Researcher: The target is the tellurite resistance protein TerB, from the Bacteroidota/Chlorobiota group.

Target sequence: MPSSHYKKVLLLLKSVIFNYHGLDEDEQKILKETAEQINGTEELHWVNQFILEDDLSAFDRARGFFNTIIGEFSKEQRLEIIRQIWDANRSKGYVSEIEATSLLKIAKDWGIQSDFIAYVRSIRNNT

Starting minibinder: VKVKVYAKNVVLWVFFPNGDLQVVDAKAGTTVTLDRGIRLDIERSNEEPPEPVYQIPVDVVDKNGKPLRITLVVVVLD

Predicted complex (target, then binder):
């Protein structure tokens, strides 16, 4: 059972990255489904209010929030979260430059950038 | 084509117009060959990097002489 902090990290990061596309109806459905699957509906509500406060600063504010609690998670858990978001965006066709840049910055903050890069390289070789 | 980087060693994430992604290691002072026969001459800047991860749009020519615009996301390694 994931913690409330885990739910917030996953949902906030996914939502901020989806907002680069304007958060279309399909992305909203994906977020709702993700929240339901992890019993994170309250956390998704919190996420929506977090972004609504100032959507232009949301990514930077999210980075600040993550950094206060990311020490609670193992590097494996951190990588698992980023992989899930990468895979979700790739399944929509491709990952854009701004999405990749944002995830690379998060991975650096979380001390897993090399592992994230290795993961992305492994997918290209398998496809 | 010449590309300036702010560290001796970087990882380049190369975004092609069709959405394809290539990830390559690059060292300043060398030439890197990308997919589609694109060649980049990697030069080191003496200046501090503007960000640890940054983007460079580059106009290049593929092996068939066809122009295209790629975007490099540059990851600075320590």
């Amino acid at each position: 059972m994931p913690s409330s902090h885990y739910k917030k990290v996953l949902l906030l990061l996914k939502s901020v990255i989806f907002n680069y596309h304007g958060l279309d109806e399909d992305e909203q459905k994906i977020l709702k489904e993700t929240a339901e699957q992890i019993n994170g509906t309250e956390e998704l509500h919190w996420v929506n209010q977090f972004i609504l406060e100032d959507d232009l600063s949301a990514f930077d504010r999210a980075r600040g929030f993550f950094n206060t609690i990311i020490g609670e998670f193992s590097k494996e858990q951190r990588l698992e979260i980023i992989r899930q978001i990468w895979d979700a965006n790739r399944s929509k066709g491709y990952v854009s430059e701004i999405e990749a840049t944002s995830l690379l910055k998060i991975a650096k903050d979380w001390g897993i950038q090399s592992d994230f890069i290795a993961y992305v390289r492994s997918i290209r070789n398998n496809t | 084509v010449k590309v300036k980087v702010y560290a001796k060693n970087v990882v380049l994430w190369v975004f092609f117009p069709n959405g394809d992604l290539q990830v390559v290691d690059a060292k300043a002072g060398t030439t890197v060959t990308l997919d589609r026969g694109i060649r980049l001459d990697i030069e080191r800047s003496n200046e501090e990097p503007p960000e640890p991860v940054y983007q460079i749009p580059v106009d290049v020519v593929d092996k068939n002489g066809k122009p295209l615009r790629i975007t490099l996301v540059v990851v600075v390694l320590d």

Modeller: All structures and binding outcomes here are computed predictions rather than measurements.

Researcher: The binder's W13, on strand 2, lies against target W86, A100, L104, F116, I117 and V120, while Q22, on strand 3, touches target R124. Should I expect W13V/Q22W to leave binding intact, or change it?

Modeller: Change it, for the worse, according to the prediction. V13 only grazes target L104, and W22 hardly reaches R124. The binder's V75 gains contact with target I117, but a small valine probably leaves much of this hydrophobic patch uncovered. The starting design remains the incumbent.

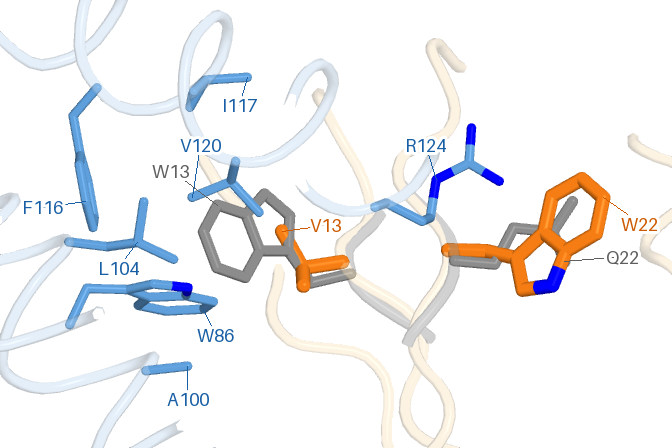
W13V/Q22W near target W86, L104 and R124, with old side chains gray, new ones orange and target residues blue. Each close-up shows one of several predicted models, with close polar atoms joined by dashes; the discussion ignores those that don't recur across predictions.

Researcher: From the same starting contacts, does binding go down after W13V/Q22E?

Modeller: Yes, predicted binding goes down. V13 again just brushes target L104, and E22 makes no lasting contact, though the binder's Q55 and V75 settle against target T101 and I117. With two very different residues at 22 faring alike, the shared loss of tryptophan is the likelier cause.

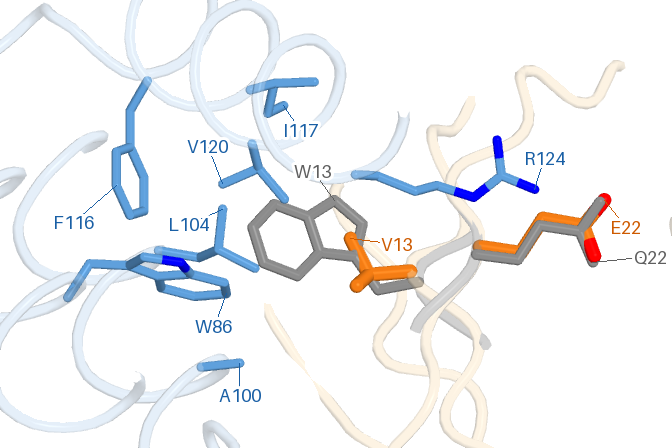
W13V/Q22E with target W86, L104, V120 and R124.

Researcher: The binder's V11, near W13 on strand 2, lightly touches target I117. Does V11P/W13Y impair binding?

Modeller: Yes, predicted binding is severely impaired, and no reliable complex emerges. Proline lacks the backbone NH that strands use to pair, and tyrosine brings a hydroxyl to a greasy patch. Either could be responsible.

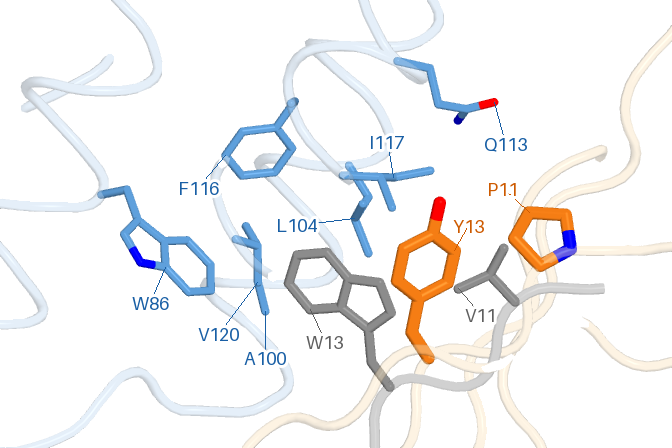
V11P/W13Y with target W86, L104, Q113 and I117.

Researcher: The binder's T71, on strand 7, rests against target E97, and W13 still covers the hydrophobic patch. Might W13F/T71V be expected to bind more poorly?

Modeller: No, it should bind better, and it becomes the incumbent. F13 contacts target L104, I117 and V120, while V71 stays against E97. Phenylalanine touches fewer residues than tryptophan but may fit more comfortably, and valine suits a strand. The gain belongs to the pair, since neither is tested alone.

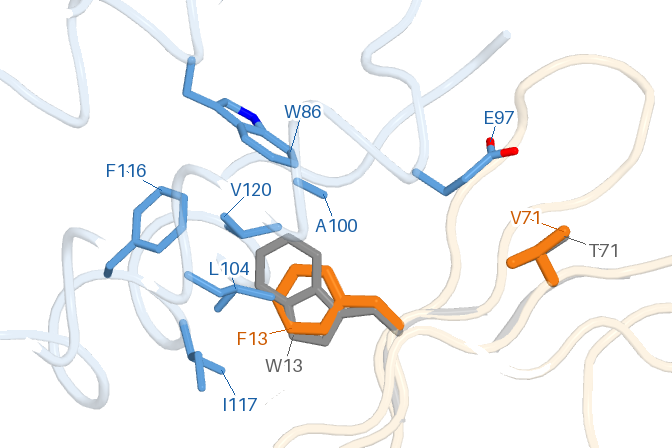
W13F/T71V with target E97, L104, I117 and V120.

Researcher: On binder strand 3, G19 skims target Y94 and D25 forms a salt bridge with target R121. Characterise the effect of G19I/D25Q.

Modeller: Unfavourable: modelled binding suffers. I19 now leans on Y94, but Q25 barely reaches R121. A neutral amide cannot replace the charge pairing, which may outweigh the added contact, although losing glycine could also strain the backbone.

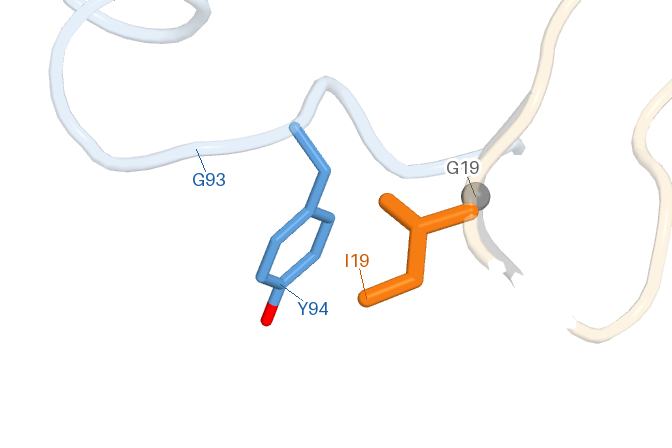
G19I with target G93 and Y94.

Researcher: The binder's D20 has no stable partner, and V73, on strand 7, sits against target E97 and T101. Should I expect D20N/V73S to preserve binding, or change it?

Modeller: Change it, much for the worse, in the prediction. N20 still has no partner. S73 hydrogen-bonds to T101 but gives up valine's packing, and the binder's V53 loses T101 too. That suggests a hydrogen bond is a poor exchange for nonpolar bulk here.

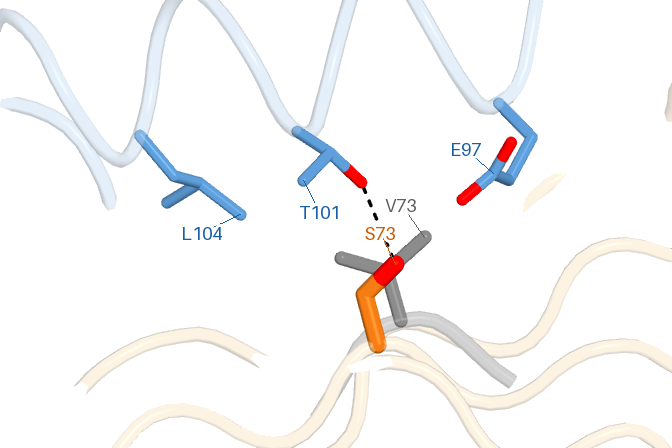
V73S with target E97, T101 and L104.

Researcher: The binder's Q55, on strand 6, hydrogen-bonds to target T101, and V75, on strand 7, touches target L104. After Q55K/V75W, does binding fall?

Modeller: Yes, it is predicted to fall sharply. K55 forms a salt bridge with target E97, and W75 reaches both L104 and K108. However, the T101 hydrogen bond disappears and the binder's V53 comes off L104. The larger side chains may hold the sheet away from the target helix despite their new contacts.

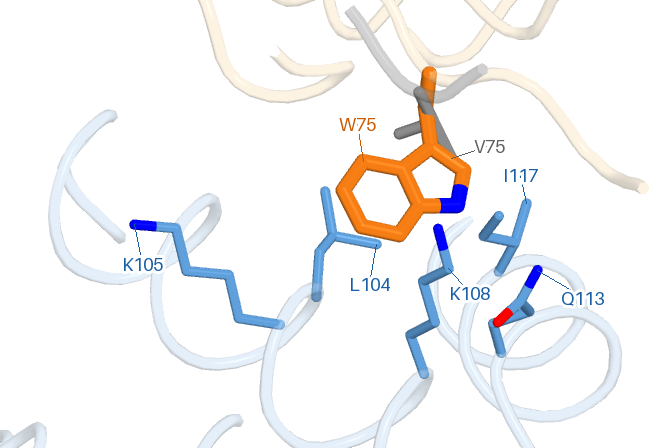
V75W with target L104, K105, K108 and Q113.

Researcher: The incumbent's F13 contacts target L104, I117 and V120, and V53, on strand 6, contacts target T101, L104 and K105. Does F13I/V53K impair binding?

Modeller: Yes, heavily, in the model. I13 keeps only L104, and K53 has no stable contact. The binder also loses the E51 salt bridge to target K105, the P52 contact with K108 and the V73 contact with E97. Isoleucine probably underfills the patch, while lysine brings a positive charge toward the target's own lysines.

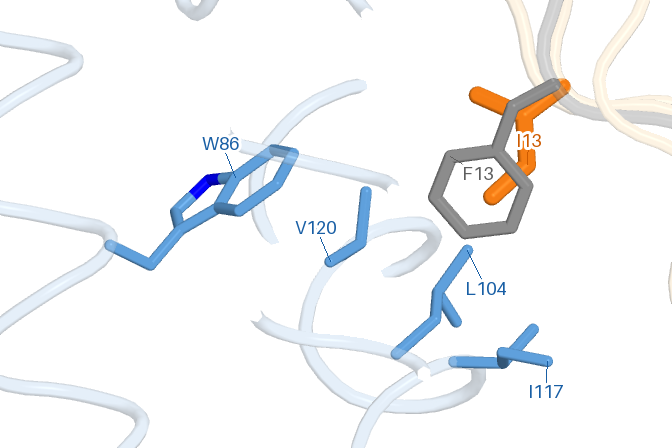
F13I with target W86, L104, I117 and V120.

Researcher: The binder's L21, on strand 3, lies against target W86, and P52, in a loop, against target K108. Might L21I/P52E be expected to bind more poorly?

Modeller: No, binding should be similar, so the incumbent stays. I21 keeps W86 and makes a backbone hydrogen bond to target R124. E52 touches K108 and pairs with target R63, but also approaches the negatively charged target D109. That attraction and repulsion may cancel.

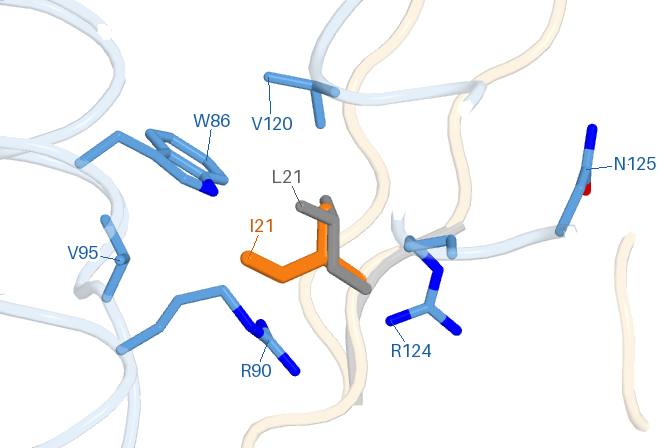
L21I with target W86, V120 and R124.

Researcher: Characterise the effect of F13E/D25L, which replaces the binder's ring on the hydrophobic patch and its salt bridge to target R121.

Modeller: Strongly unfavourable: the prediction finds no dependable binding arrangement. Glutamate would put a charge among nonpolar side chains, and leucine cannot pair with arginine's charge. Both plausibly contribute.

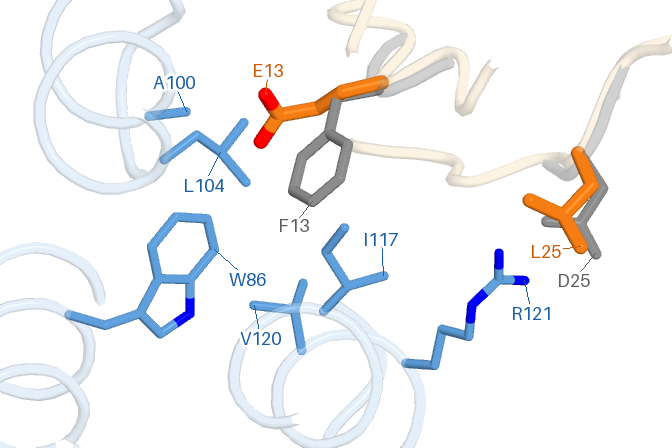
F13E/D25L laid onto the earlier design's pose, with target W86, L104, I117 and R121.

Researcher: The binder's P52 touches target K108, and V53 touches target T101, L104 and K105. Should I expect P52D/V53I to leave binding intact, or change it?

Modeller: Leave it intact, as modelled, and the incumbent stands. D52 adds a salt bridge to K108, while I53 keeps L104 and K105 but not T101. Position 52 seems to tolerate an acid, and isoleucine preserves the branched, nonpolar character at 53.

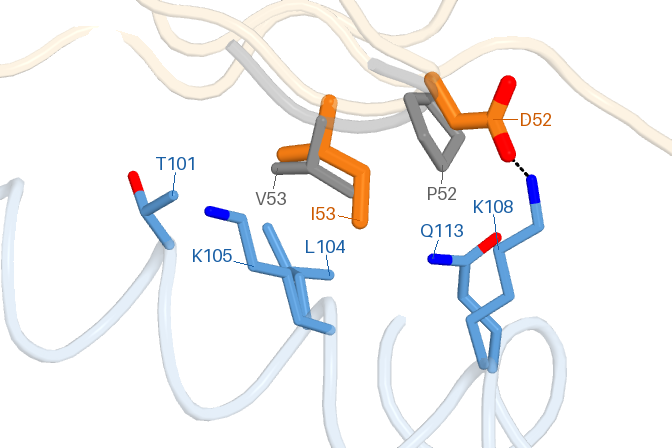
P52D/V53I with target T101, L104, K105 and K108.

Researcher: The binder's Y6, in a loop, has no steady target contact, while F15, on strand 2, rests on target S96, E97 and A100. Does binding drop after Y6S/F15H?

Modeller: No, predicted binding rises instead, and this is the new incumbent. H15 stays against E97 and hydrogen-bonds to the backbone of target V95, while the binder's F13 gains target W86. Histidine offers a ring with polar nitrogens, which may suit this more polar edge of the site. S6 makes no contact, but an indirect contribution remains possible.

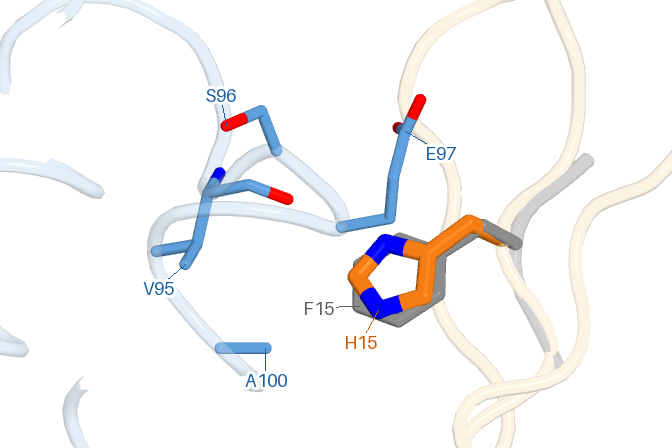
F15H with target V95, S96, E97 and A100.

Researcher: The binder's F13 now contacts target W86, L104, I117 and V120, and E51, in a loop, forms salt bridges with target R63 and K105. Does F13Y/E51Q impair binding?

Modeller: Yes, the predicted loss is large, with no trustworthy complex. Glutamine removes the charge behind those bridges, and tyrosine's hydroxyl may be hard to bury. Both designs with Y13 fare badly, but each carries another suspect mutation.

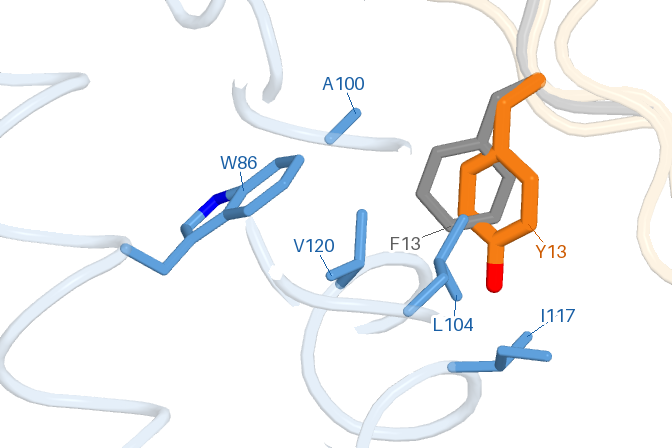
F13Y laid onto the earlier design's pose, with target W86, L104, I117 and V120.

Researcher: The binder's Q55 touches target E97 and hydrogen-bonds to T101, while V75 touches target L104 and Q113. Might Q55D/V75I be expected to bind more poorly?

Modeller: Yes, far poorer binding is expected, and the binder has no convincing placement. Aspartate is shorter than glutamine and would put a negative charge near E97. That looks the more disruptive change, though isoleucine might also crowd L104.

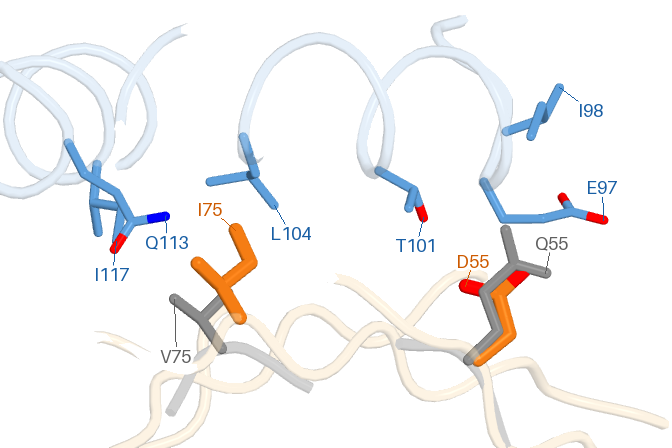
Q55D/V75I laid onto the earlier design's pose, with target E97, T101, L104 and Q113.

Researcher: The binder's L21 touches target W86, and D25 pairs with target R121. Characterise the effect of L21F/D25W.

Modeller: Very unfavourable: predicted binding suffers so much that the complex is uncertain. Phenylalanine may be too bulky beside W86, and tryptophan removes the charge that pairs with R121. Every design replacing D25 has lost ground, though always alongside another mutation.

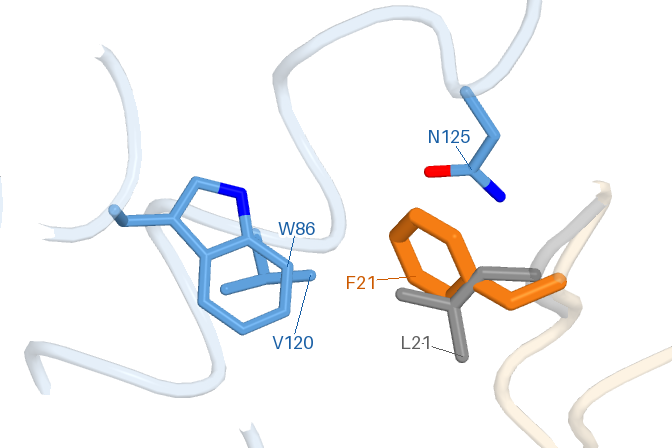
L21F laid onto the earlier design's pose, with target W86, V120 and N125.

Researcher: The binder's F13 sits on the patch around target W86 and L104, and V71 lies against target E97. Should I expect F13I/V71Y to maintain binding, or change it?

Modeller: Change it, greatly for the worse, with no reliable complex predicted. Isoleucine lacks the broad ring at 13, and tyrosine may be too large where threonine and valine both fit.

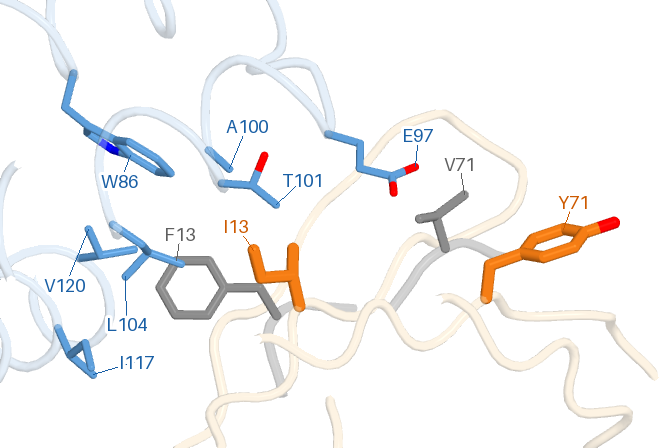
F13I/V71Y with target W86, E97, L104 and I117.

Researcher: R36 and E47 lie in binder loops, and neither has a stable contact with the target. After R36G/E47I, does binding go down?

Modeller: No, it is predicted to go up, making this the incumbent. Neither G36 nor I47 holds a target contact, so the contacts do not explain the gain.

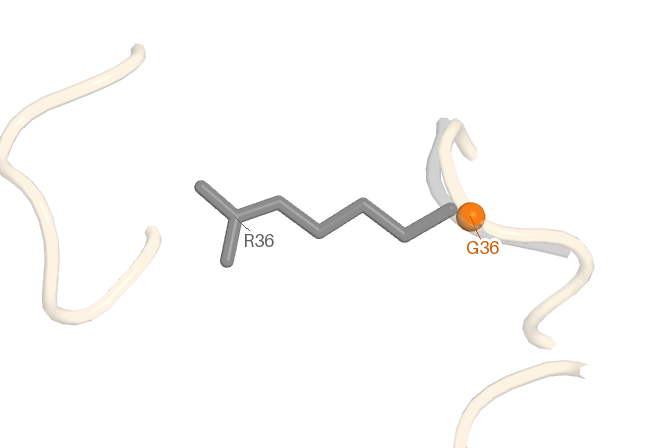
R36G, with no target residue close enough to be drawn.

Researcher: The binder's H15 hydrogen-bonds to the target V95 backbone and touches S96 and E97, while E51 bridges to target R63 and K105. Does H15F/E51R impair binding?

Modeller: Yes, modelled binding is impaired. F15 contacts target S96, E97 and A100 but cannot make the hydrogen bond, and the binder's F13 loses target W86. R51 has no lasting contact, plausibly because R63 and K105 repel it. The two effects cannot be separated.

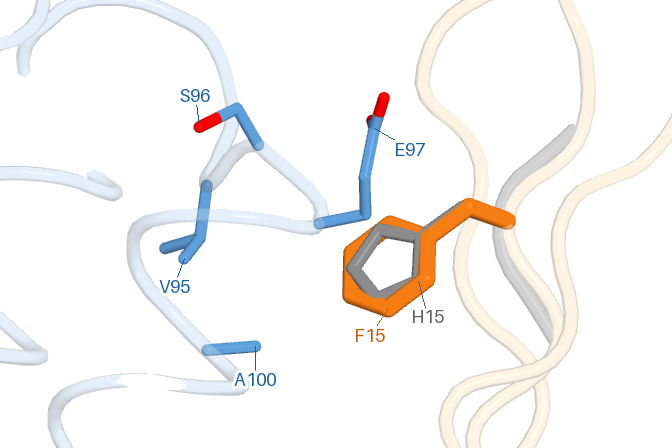
H15F with target V95, S96, E97 and A100.

Researcher: Which design is best overall?

Modeller: The incumbent, carrying Y6S/W13F/F15H/R36G/E47I/T71V. It is predicted to bind far better than the starting design, with a confidently modelled interface.

Final sequence: VKVKVSAKNVVLFVHFPNGDLQVVDAKAGTTVTLDGGIRLDIERSNIEPPEPVYQIPVDVVDKNGKPLRIVLVVVVLD

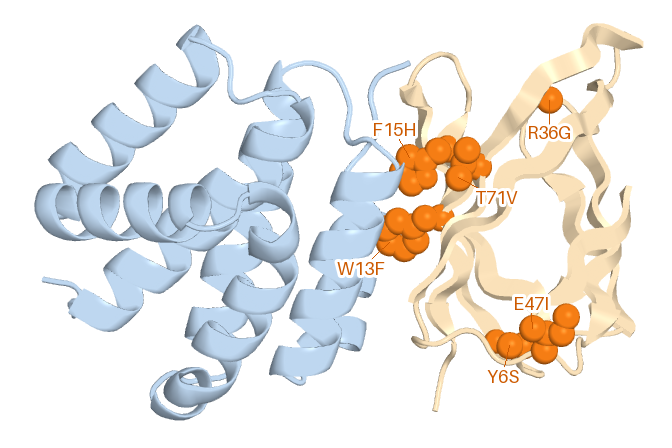
The whole final complex, with the target pale blue, the binder pale orange and side chains that differ from the start as orange spheres.

Researcher: What does this target want from a binder?

Modeller: The predictions favour a sheet that lays nonpolar side chains against the target's helices. Phenylalanine at binder position 13 covers target W86, L104, I117 and V120, with leucine or isoleucine at 21 beside W86. Compact, branched residues at 53, 71, 73 and 75 line the target helix from E97 to K105.

Around that core, they favour histidine at 15 for the target V95 backbone and glutamine at 55 for target T101. Acids meet the target's positive charges: binder D25 pairs with R121, E51 with R63 and K105, and D78 with K108, though that last pair is untested. Position 52 accepts proline or an acid.

Since the mutations come in pairs, the warnings are inferences. The predictions argue against aliphatic, hydroxyl-bearing or charged residues at 13, large rings at 21, 71 or 75, serine at 73, lysine at 53, either charge at 55, and removing the acids at 25 and 51.